The target is an acyl carrier protein from Arcobacteraceae, possibly a single domain of the full protein. Its site combines the N-terminal stretch with a helical face near the C-terminus and neighbouring loops. The binder is an antibody Fv.

Target sequence: MENVDKRVLKVLKSINSIGNFENSNNFLVDGLVDSLDIIRLITLLETEFEISINALDIVPENFDSINSIIKLINSKN

Starting design: VH: QVQLKQSGPGLVQPSQSLSITCTVSGFSLTSYEIHWVRQSPGKGLEWLGVIDSDGDTYYNTPFTSRLSINKDNSKSQVFFKMNSLQSNDTAIYYCARIGSKNNDYLPYWGQGTLVTVSA VL: DILLTQSPVILSVSPGERVSFSCRASQSIQVQLHWYQQRTNGSPRLLIKYASDSADGIPSRFSGSGSGTDFTLSINSVESEDIADYYCQQTSSSQRTFGAGTKLELK

Folding the sequences together gives this model.
């Protein structure tokens, strides 16, 4: 069984397999994902973690780092 | 009300086996994993292993050869067994539950079981 | 295994003082760092999860900060009930590890 940060990284790598997400403080600024990728990311996170991400959650700050995504997932439990 | 209740303290002779039962209430073992942690004077808090909701087990590497965790979902019981105890296995043994399936921290702990291995 | 180094080993403070506990990881663990309090004869009690998020029912005087390798637990005004041992735990690795603890005592 994998821990939350490893599960998040697995999802991110499915979008950009060569992206250096672990060393990024902002995925959008660093060019690791684009706006279409964020839409895919939301769907993949909902499936992986069995959560619902609503419209109020969809702001760049919630998806631009591994730490932000972990915090978002924790808020949905 | 989430509760984890452990079987009482034990005195174990060297090379013998330790068995502890953790009886849970307020949740189903089919939905939550149960971790085992011990606390000893020599090594402090040590994570020992986990049994997940599907019954799969994962053990801390030094313990893989002598640790066995099992459960009975219908009785709400988790069974911890460790073989070949020595004096440095003297510790308080805890069972603990995760916060949710997406969380890694342990908000619920049993009362602990003191195990003394005689010299 | 990921080593967590807690410092200092003992903190001696007067009631009402601010105190900080340090936990340093041997490699980056993102925010996968949790803090526990343990009073004499008690089981560990979760205080802070994911570096900075307060656990349910924890007084607001407890706060946490940090990410990566350097983490801090703070009590902004120590009360006598806070006398305990404090432990950090990482859950970035499947081989979860704890720090050796910091003892908080009153002067």
């Amino acid at each position: 069984m994998e821990n939350v940060d490893k599960r998040v990284l697995k999802v991110l790598k499915s979008i950009n397999s060569i992206g250096n997400f672990e060393n990024s403080n902002n995925f959008l600024v660093d060019g690791l994902v684009d706006s279409l990728d964020i839409i895919r990311l939301i769907t993949l996170l909902e499936t992986e973690f069995e959560i619902s991400i609503n419209a109020l959650d969809i702001v760049p700050e919630n998806f631009d780092s591994i730490n932000s995504i972990i915090k978002l997932i924790n808020s949905k439990n | 009300q989430v509760q984890l209740k452990q079987s009482g303290p034990g005195l174990v002779q060297p090379s013998q086996s330790l068995s502890i039962t953790c009886t849970v209430s307020g949740f189903s073992l089919t939905s939550y994993e149960i971790h085992w942690v011990r606390q000893s004077p020599g090594k402090g808090l040590e994570w020992l292993g986990v049994i997940d909701s599907d019954g799969d087990t994962y053990y801390n590497t030094p313990f893989t050869s002598r640790l066995s965790i099992n459960k009975d979902n219908s009785k709400s019981q988790v069974f911890f067994k460790m073989n070949s105890l020595q004096s440095n296995d003297t510790a308080i043994y805890y069972c603990a539950r995760i916060g949710s399936k997406n969380n890694d921290y342990l908000p619920y702990w049993g009362q602990g079981t003191l195990v003394t291995v005689s010299a | 295994d990921i080593l967590l180094t807690q410092s200092p080993v003992i903190l001696s403070v007067s009631p009402g003082e601010r105190v900080s506990f340090s936990c340093r990881a041997s490699q980056s663990i993102q925010v996968q760092l949790h803090w526990y309090q343990q009073r004499t004869n008690g089981s560990p009690r979760l205080l802070i999860k994911y570096a900075s998020d307060s656990a349910d029912g924890i007084p607001s005087r407890f706060s946490g900060s940090g990410s990566g390798t350097d983490f801090t637990l703070s009590i902004n005004s120590v009360e006598s009930e806070d006398i305990a041992d404090y432990y950090c735990q990482q859950t970035s690795s499947s081989q979860r590890t704890f720090g050796a603890g910091t003892k908080l005592e009153l002067k």

Numbering runs sequentially along each chain, without an antibody numbering scheme. Binder residues are marked VH or VL, and unmarked residues belong to the target. All structures and outcomes here are computed, and none has been measured experimentally.

In the starting model, CDR-L3 hydrogen-bonds to N3, D5 and K6, while CDR-L1 and CDR-L2 lie against the helix carrying I66, N67, I70, K71 and N74. CDR-H3 reaches N3, V4, R7, F49, E50, I73 and N74, and VH Y58 rests on M1. Each candidate is compared with the working design, the best one up to that point.

## Candidate 1

The changes are VH S100G and VL Q32M, and their predicted effect is positive. VL Q32 hydrogen-bonds to D5. Methionine gives up that bond but stays against D5 and also reaches I70, a suitable partner for a flexible, nonpolar side chain. Nearby, VL Q30 and the VL V31 backbone gain hydrogen bonds to the E22 backbone and N67, respectively. VH position 100 only grazes N77 before and after. The added packing is a plausible cause, though neither change is tested alone. Both enter the working design.

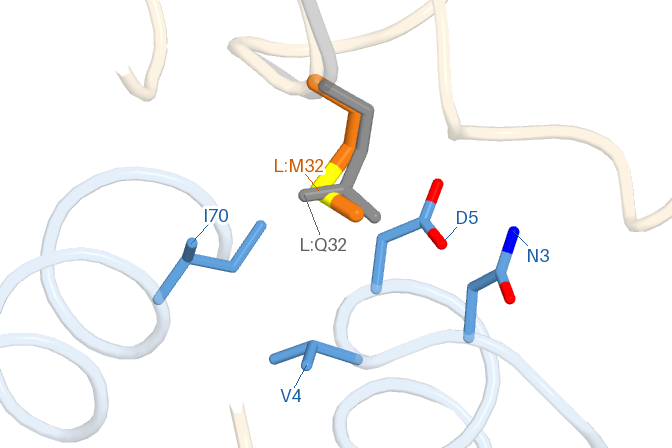
VL Q32M beside D5 and I70, with the old side chain gray, the new one orange and target residues blue. These views use one predicted model apiece and draw its polar contacts as dashes; the description keeps to bonds found in a majority of the models.

## Candidate 2

VH Y58P, K101R, N102H and D104G have a strongly negative predicted effect. The model cannot place this binder reliably, so its new contacts are unknown. In the working design, VH K101 forms a salt bridge with E50, and VH N102 bonds to the F49 backbone while lying against F49 and I73. A histidine ring may fit poorly there, and proline and glycine could each reshape a loop. The changes are dropped.

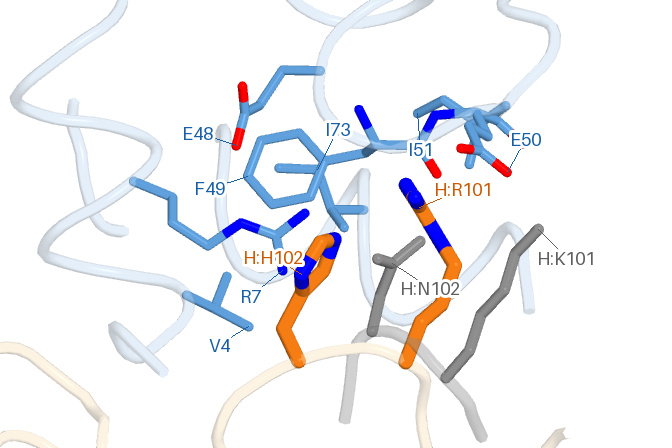
VH N102H and K101R near F49, E50 and I73, overlaid on the earlier pose.

## Candidate 3

For VH D104G with VL Y50N, S52I and S92G, the predicted effect is strongly negative, and no dependable complex emerges. The changes remove the VL Y50 ring from I70 and N74, along with the hydroxyls through which VL S52 bonds to K71 and VL S92 to D5 and K6. VH D104 has only marginal contact with N3 and V4. Stripping several parts of the interface at once probably explains the result. None is kept.

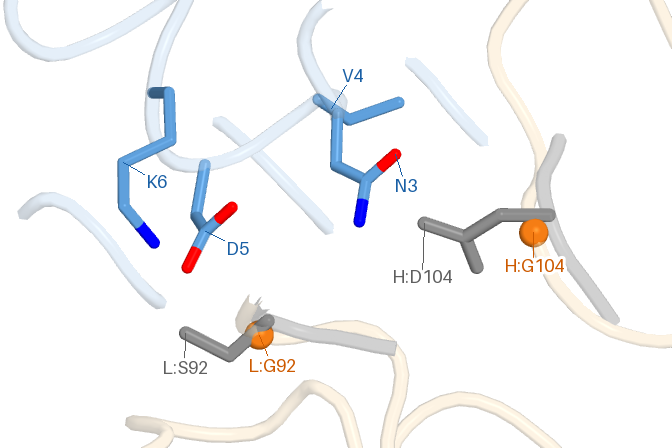
VL S92G and VH D104G near N3, V4, D5 and K6, overlaid on the earlier pose.

## Candidate 4

This candidate combines VH N103S with VL Y50I, T91V and S92Y. The predicted effect is strongly negative, with the binding geometry left uncertain. Serine may be too short to reproduce the bonds from VH N103 to N74 and N77, and tyrosine is far bulkier than the VL S92 that fits against D5 and K6. VL Y50's packing and VL T91's backbone bond to N3 may also be disturbed. The working design stands.

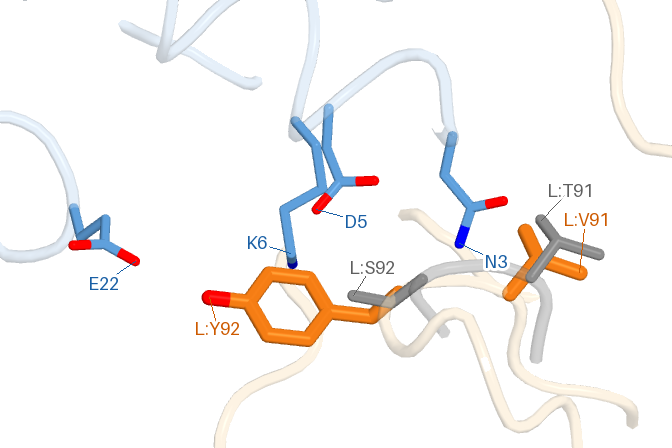
VL S92Y and T91V with N3, D5, K6 and E22.

## Candidate 5

With VH I34V and VL Q30Y, the predicted effect is positive. VL Q30 bonds to the E22 backbone and leans on I66. Tyrosine loses the bond but spreads across D5, E22 and I66, suggesting that this patch suits a broad ring. VH position 34 has no lasting target contact in either form, although an indirect contribution remains possible. Both changes are carried forward.

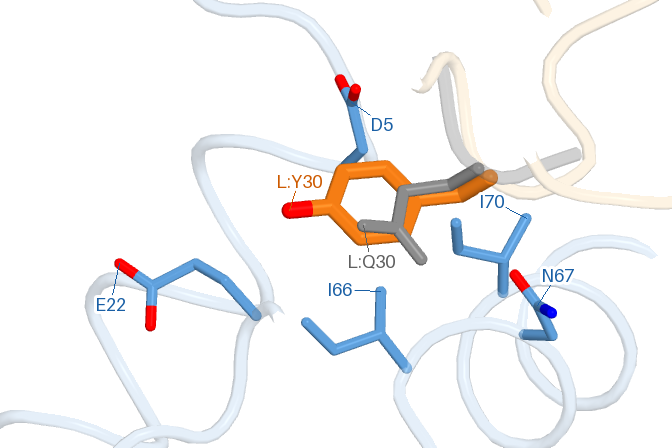
VL Q30Y with D5, E22 and I66.

## Candidate 6

VH Y58F and G100N give a strongly negative predicted effect, and the complex is no longer modelled with confidence. Phenylalanine retains the ring that VH Y58 sets against M1, and VH G100 has no persistent target contact, so the known contacts do not explain the result. Neither change is adopted.

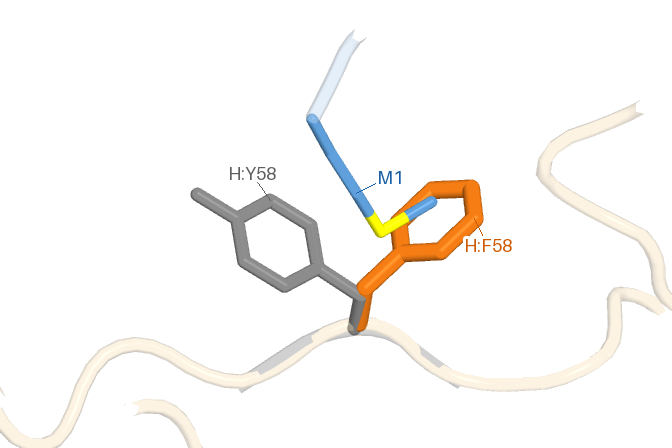
VH Y58F beside M1, overlaid on the earlier pose.

## Candidate 7

The predicted effect of VH Y58E and N103T with VL V31S and Y50E is negative. VL S31 keeps the backbone bond to N67 but loses valine's packing on N67, I70 and K71. VL E50 stays against N74 and adds a backbone bond to K71, yet leaves I70. VH T103 trades the bond to N74 for contact with N77, while VH E58 still touches M1. VH N102 loses I73, and new bonds from it to N77 and from VH Y105 to N74 evidently do not compensate. Reduced nonpolar cover on the helix is a likely cost, and the set is discarded.

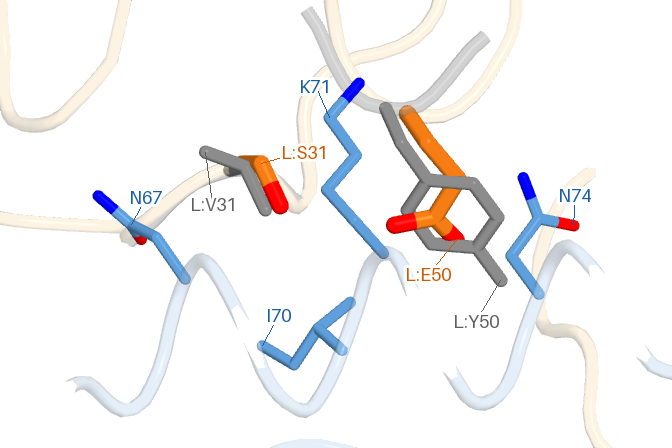
VL V31S and Y50E with N67, I70, K71 and N74.

## Candidate 8

VH Y58M is paired with VH N103L, and the predicted effect is strongly negative. No trustworthy pose is obtained. Leucine is close to asparagine in size but cannot make the side-chain hydrogen bond that VH N103 offers N74, and methionine replaces the ring lying on M1. Either loss could matter, and neither change is retained.

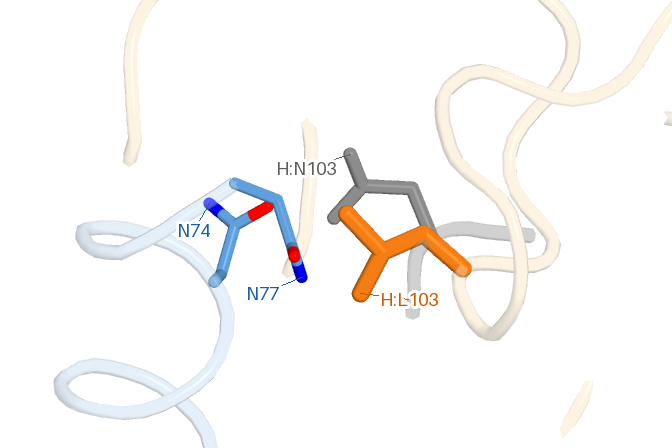
VH N103L with N74 and N77.

## Candidate 9

For VH G100A and Y105R the predicted effect is strongly negative, leaving the binder without a well-defined placement. VH G100 has no stable target contact and VH Y105 only brushes N74, so direct contacts offer little explanation. Exchanging an aromatic ring for a charged side chain might alter how CDR-H3 is supported. The working design is unchanged.

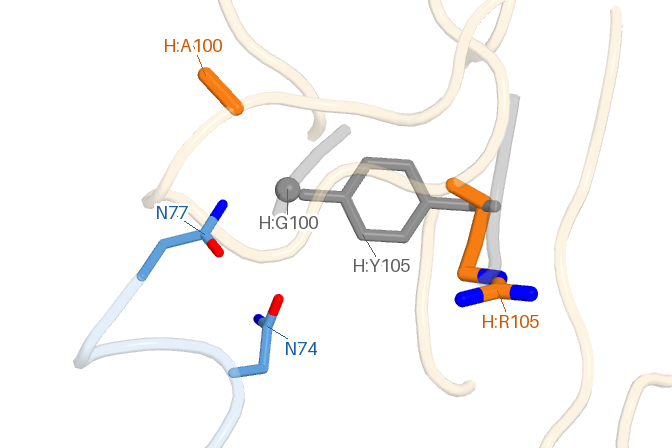
VH G100A and Y105R near N74 and N77, overlaid on the earlier pose.

## Candidate 10

VH Y58I and N103L, together with VL Y50F and S92G, have a strongly negative predicted effect and yield no reliable pose. Phenylalanine could in principle preserve VL Y50's packing on I70 and N74. The other changes remove the ring on M1, the amide bonding to N74 and the hydroxyl serving D5 and K6, which makes them the likelier causes. All are set aside.

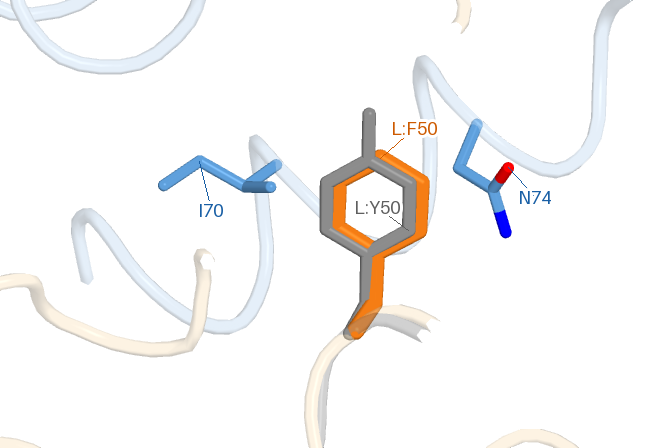
VL Y50F near I70 and N74, overlaid on the earlier pose.

## Candidate 11

Here the changes are VH S31N and K101R with VL V31I and Y50L, and the predicted effect is positive. VH R101 preserves the salt bridge with E50 and adds a bond to its backbone, as arginine's larger donor group allows. VL I31 loses the backbone bond to N67 but still covers N67, I70 and K71. VL L50 keeps N74 while losing I70, and VL D53 gains packing against K71. VH position 31 remains away from the target. The firmer hold on E50 and the larger nonpolar side chain on the helix may both help. The whole set joins the working design.

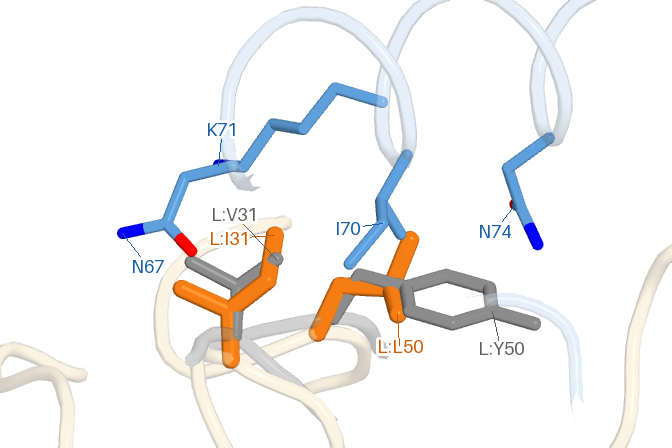
VL V31I and Y50L with N67, I70, K71 and N74.

## Candidate 12

A strongly negative predicted effect follows VH G100L and VL M32R, with no secure placement of the binder. VL M32 lies between D5 and I70. Arginine might pair with D5, but it would also bring a charge against the nonpolar I70. VH G100 scarcely reaches N77, and leucine's share in the result is unknown. Both changes are dropped.

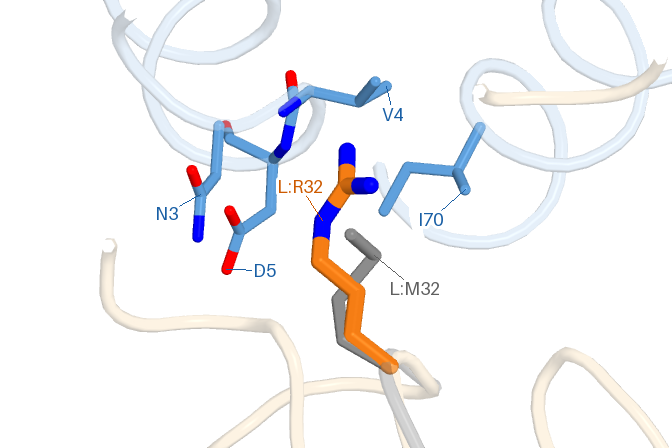
VL M32R near D5 and I70, overlaid on the earlier pose.

## Candidate 13

VH G100D with VL K49R, D53T and S92T produces a strongly negative predicted effect. VL T53 loses the salt bridge and packing with K71. VL T92 keeps the backbone bonds to N3 and K6 and touches D5, but serine's side-chain bonds disappear. VH D100 and the framework residue VL R49 both bond to N74, while VH N103 ceases to. These new bonds, and added contacts with V4 and R7, apparently cannot offset the losses. Nothing is carried forward.

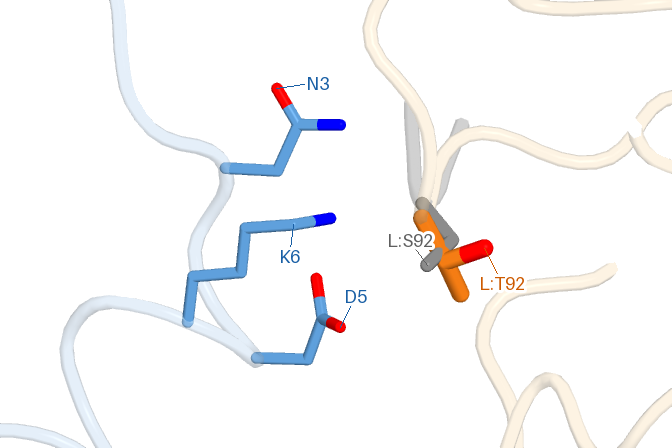
VL S92T with N3, D5 and K6.

## Candidate 14

For VH Y58D and VL S92R, the predicted effect is negative. VL R92 forms a salt bridge with D5 and keeps the backbone bond to N3, but loses the bonds to K6. VH D58 hardly reaches M1, which VH D52 now contacts. Farther away, VH R101 exchanges its E50 salt bridge for a bond to the F49 backbone, and VH N102 lets go of F49. The new charge pair seems to come at the expense of the wider fit, and the working design stays as it is.

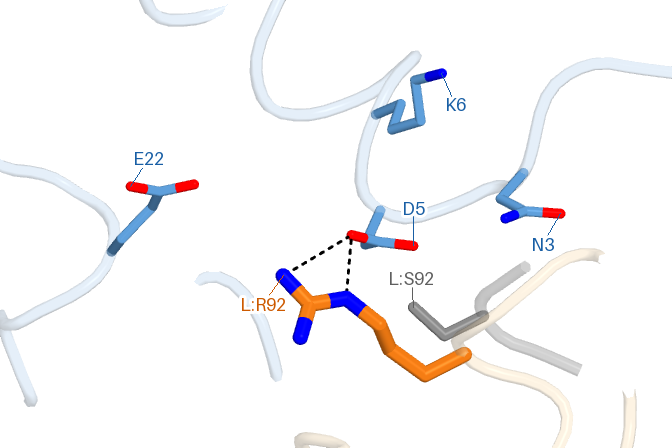
VL S92R with N3, D5 and K6.

## Candidate 15

The predicted effect of VH N102D with VL I29L, S92A and S94N is strongly negative. VH D102 gains a salt bridge with R7 and still lies against F49 and I73. It loses the bond to the F49 backbone, however, as expected if that bond needs asparagine's donor group. VH R101 also loses its E50 salt bridge. VL A92 keeps only the backbone bond to N3, and VL positions 29 and 94 make little contact in either form. The lost polar contacts probably dominate, and the changes are rejected.

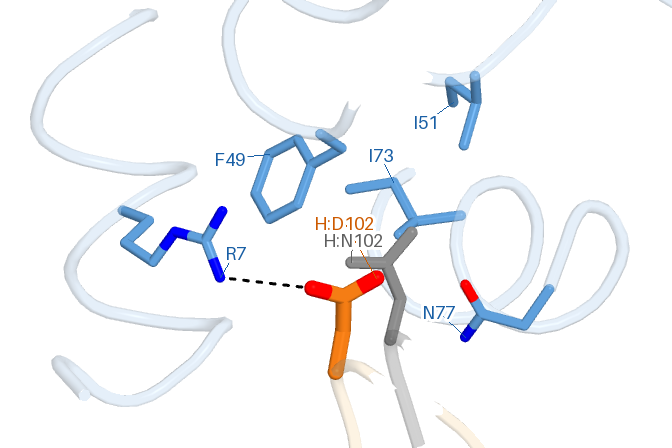
VH N102D with R7, F49 and I73.

## Candidate 16

VH N103S and VL I31N, M32E and T91H together have a strongly negative predicted effect, and the model settles on no credible pose. VL I31 and M32 both cover I70, and their replacements are polar, with glutamate also facing the like-charged D5. Shortening VH N103 endangers its bonds to N74, while histidine could disturb the VL T91 backbone bond to N3. None is adopted.

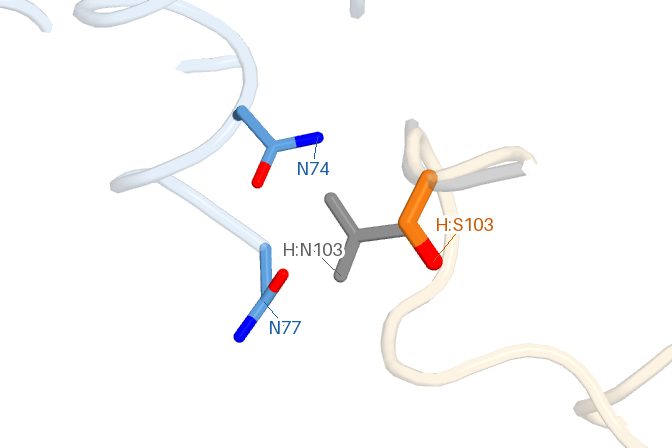
VH N103S near N74 and N77, overlaid on the earlier pose.

## Candidate 17

With VH G100K and VL K49M, T91N and S93L, the predicted effect is positive. VL S93 bonds to N3 through its backbone. Leucine retains this, extends the backbone bonding with N3 and D5, and lies against K6, although VL S92 loses its bonds to K6. VL N91 keeps the backbone bond to N3. VH K100 rests on N77 and bonds to the N74 backbone, where glycine had little contact, and VL M49 gives up only a faint contact with N74. The VH R101 and VL L50 backbones gain bonds to N77 and K71, respectively, while VH N102 leaves I73. A closer fit at both ends of the target may explain the gain, and all the changes are kept.

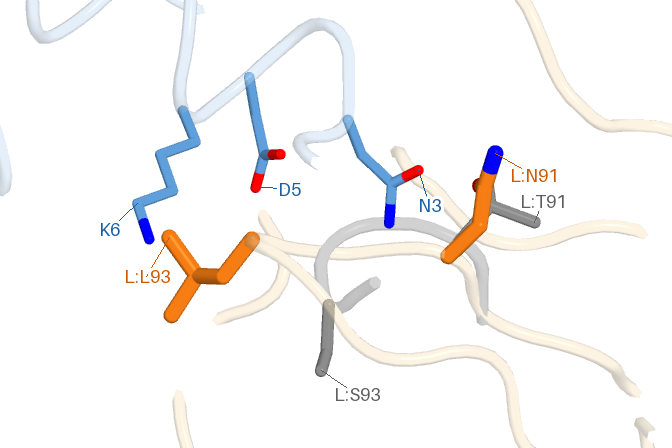
VL S93L and T91N with N3, D5 and K6, the old binder overlaid on the new pose.

## Candidate 18

VL Y30G, D53W, L93R and S94N have a strongly negative predicted effect. VL G30 abandons the ring's contacts with D5, E22 and I66, and VL W53 touches S75 in place of the K71 salt bridge. VL R93 keeps only the backbone bond to D5, while VL N94 exchanges serine's bond to K6 for contacts with E2 and N3. VL L50 and S52 also lose their bonds to K71, and VH Y105 leaves N74. These widespread losses likely account for the result, and the set is discarded.

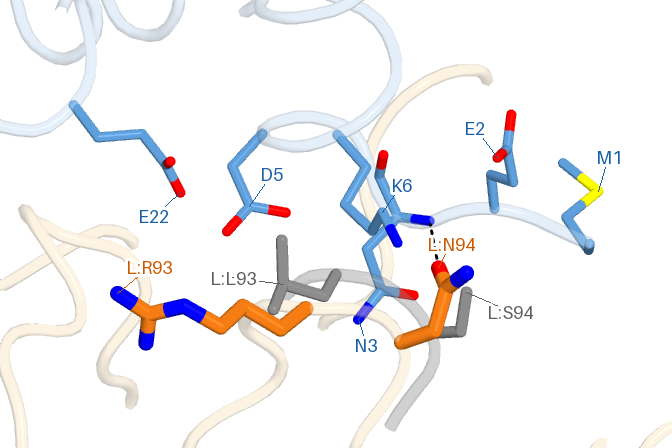
VL L93R and S94N with E2, N3, D5 and K6.

## What the target favors

Candidate 17 is the best design overall, with a confidently modelled interface and a large predicted improvement over the start. It carries VH S31N, I34V, S100K and K101R, and VL Q30Y, V31I, Q32M, K49M, Y50L, T91N and S93L.

Final design: VH: QVQLKQSGPGLVQPSQSLSITCTVSGFSLTNYEVHWVRQSPGKGLEWLGVIDSDGDTYYNTPFTSRLSINKDNSKSQVFFKMNSLQSNDTAIYYCARIGKRNNDYLPYWGQGTLVTVSA VL: DILLTQSPVILSVSPGERVSFSCRASQSIYIMLHWYQQRTNGSPRLLIMLASDSADGIPSRFSGSGSGTDFTLSINSVESEDIADYYCQQNSLSQRTFGAGTKLELK

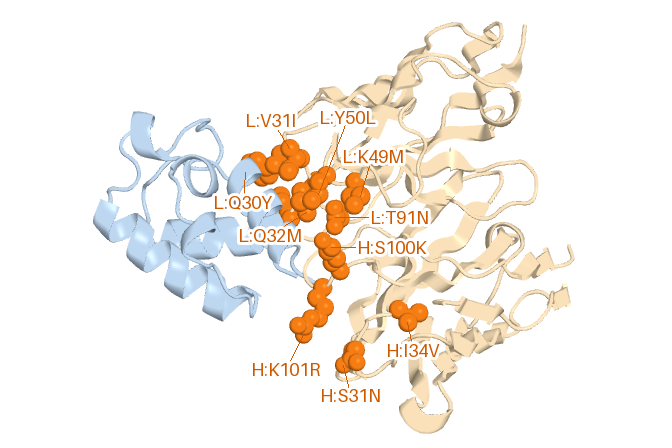
The final complex, with the target pale blue, the binder pale orange and side chains that differ from the start shown as orange spheres.

Because every candidate combines changes, preferences at single positions remain inferences. The predictions favor nonpolar cover around I66 and I70, supplied by a ring at VL 30 and by isoleucine, methionine and leucine at VL 31, 32 and 50. They also favor an acid at VL 53 and a hydroxyl at VL 52 facing K71.

At the target's N-terminus, the preferred arrangement has the CDR-L3 backbone bonding to N3 and D5, serine at VL 92 beside D5, leucine at VL 93 against K6 and tyrosine at VH 58 on M1. Around F49, E50, N74 and N77, it has long basic side chains at VH 100 and 101 and asparagines at VH 102 and 103.

The predictions disfavor polar replacements at VL 31 and 32 and loss of the K71 salt bridge. Every candidate replacing VH Y58, N102 or N103, or VL S92, also fares worse, even when it adds a salt bridge with D5 or R7.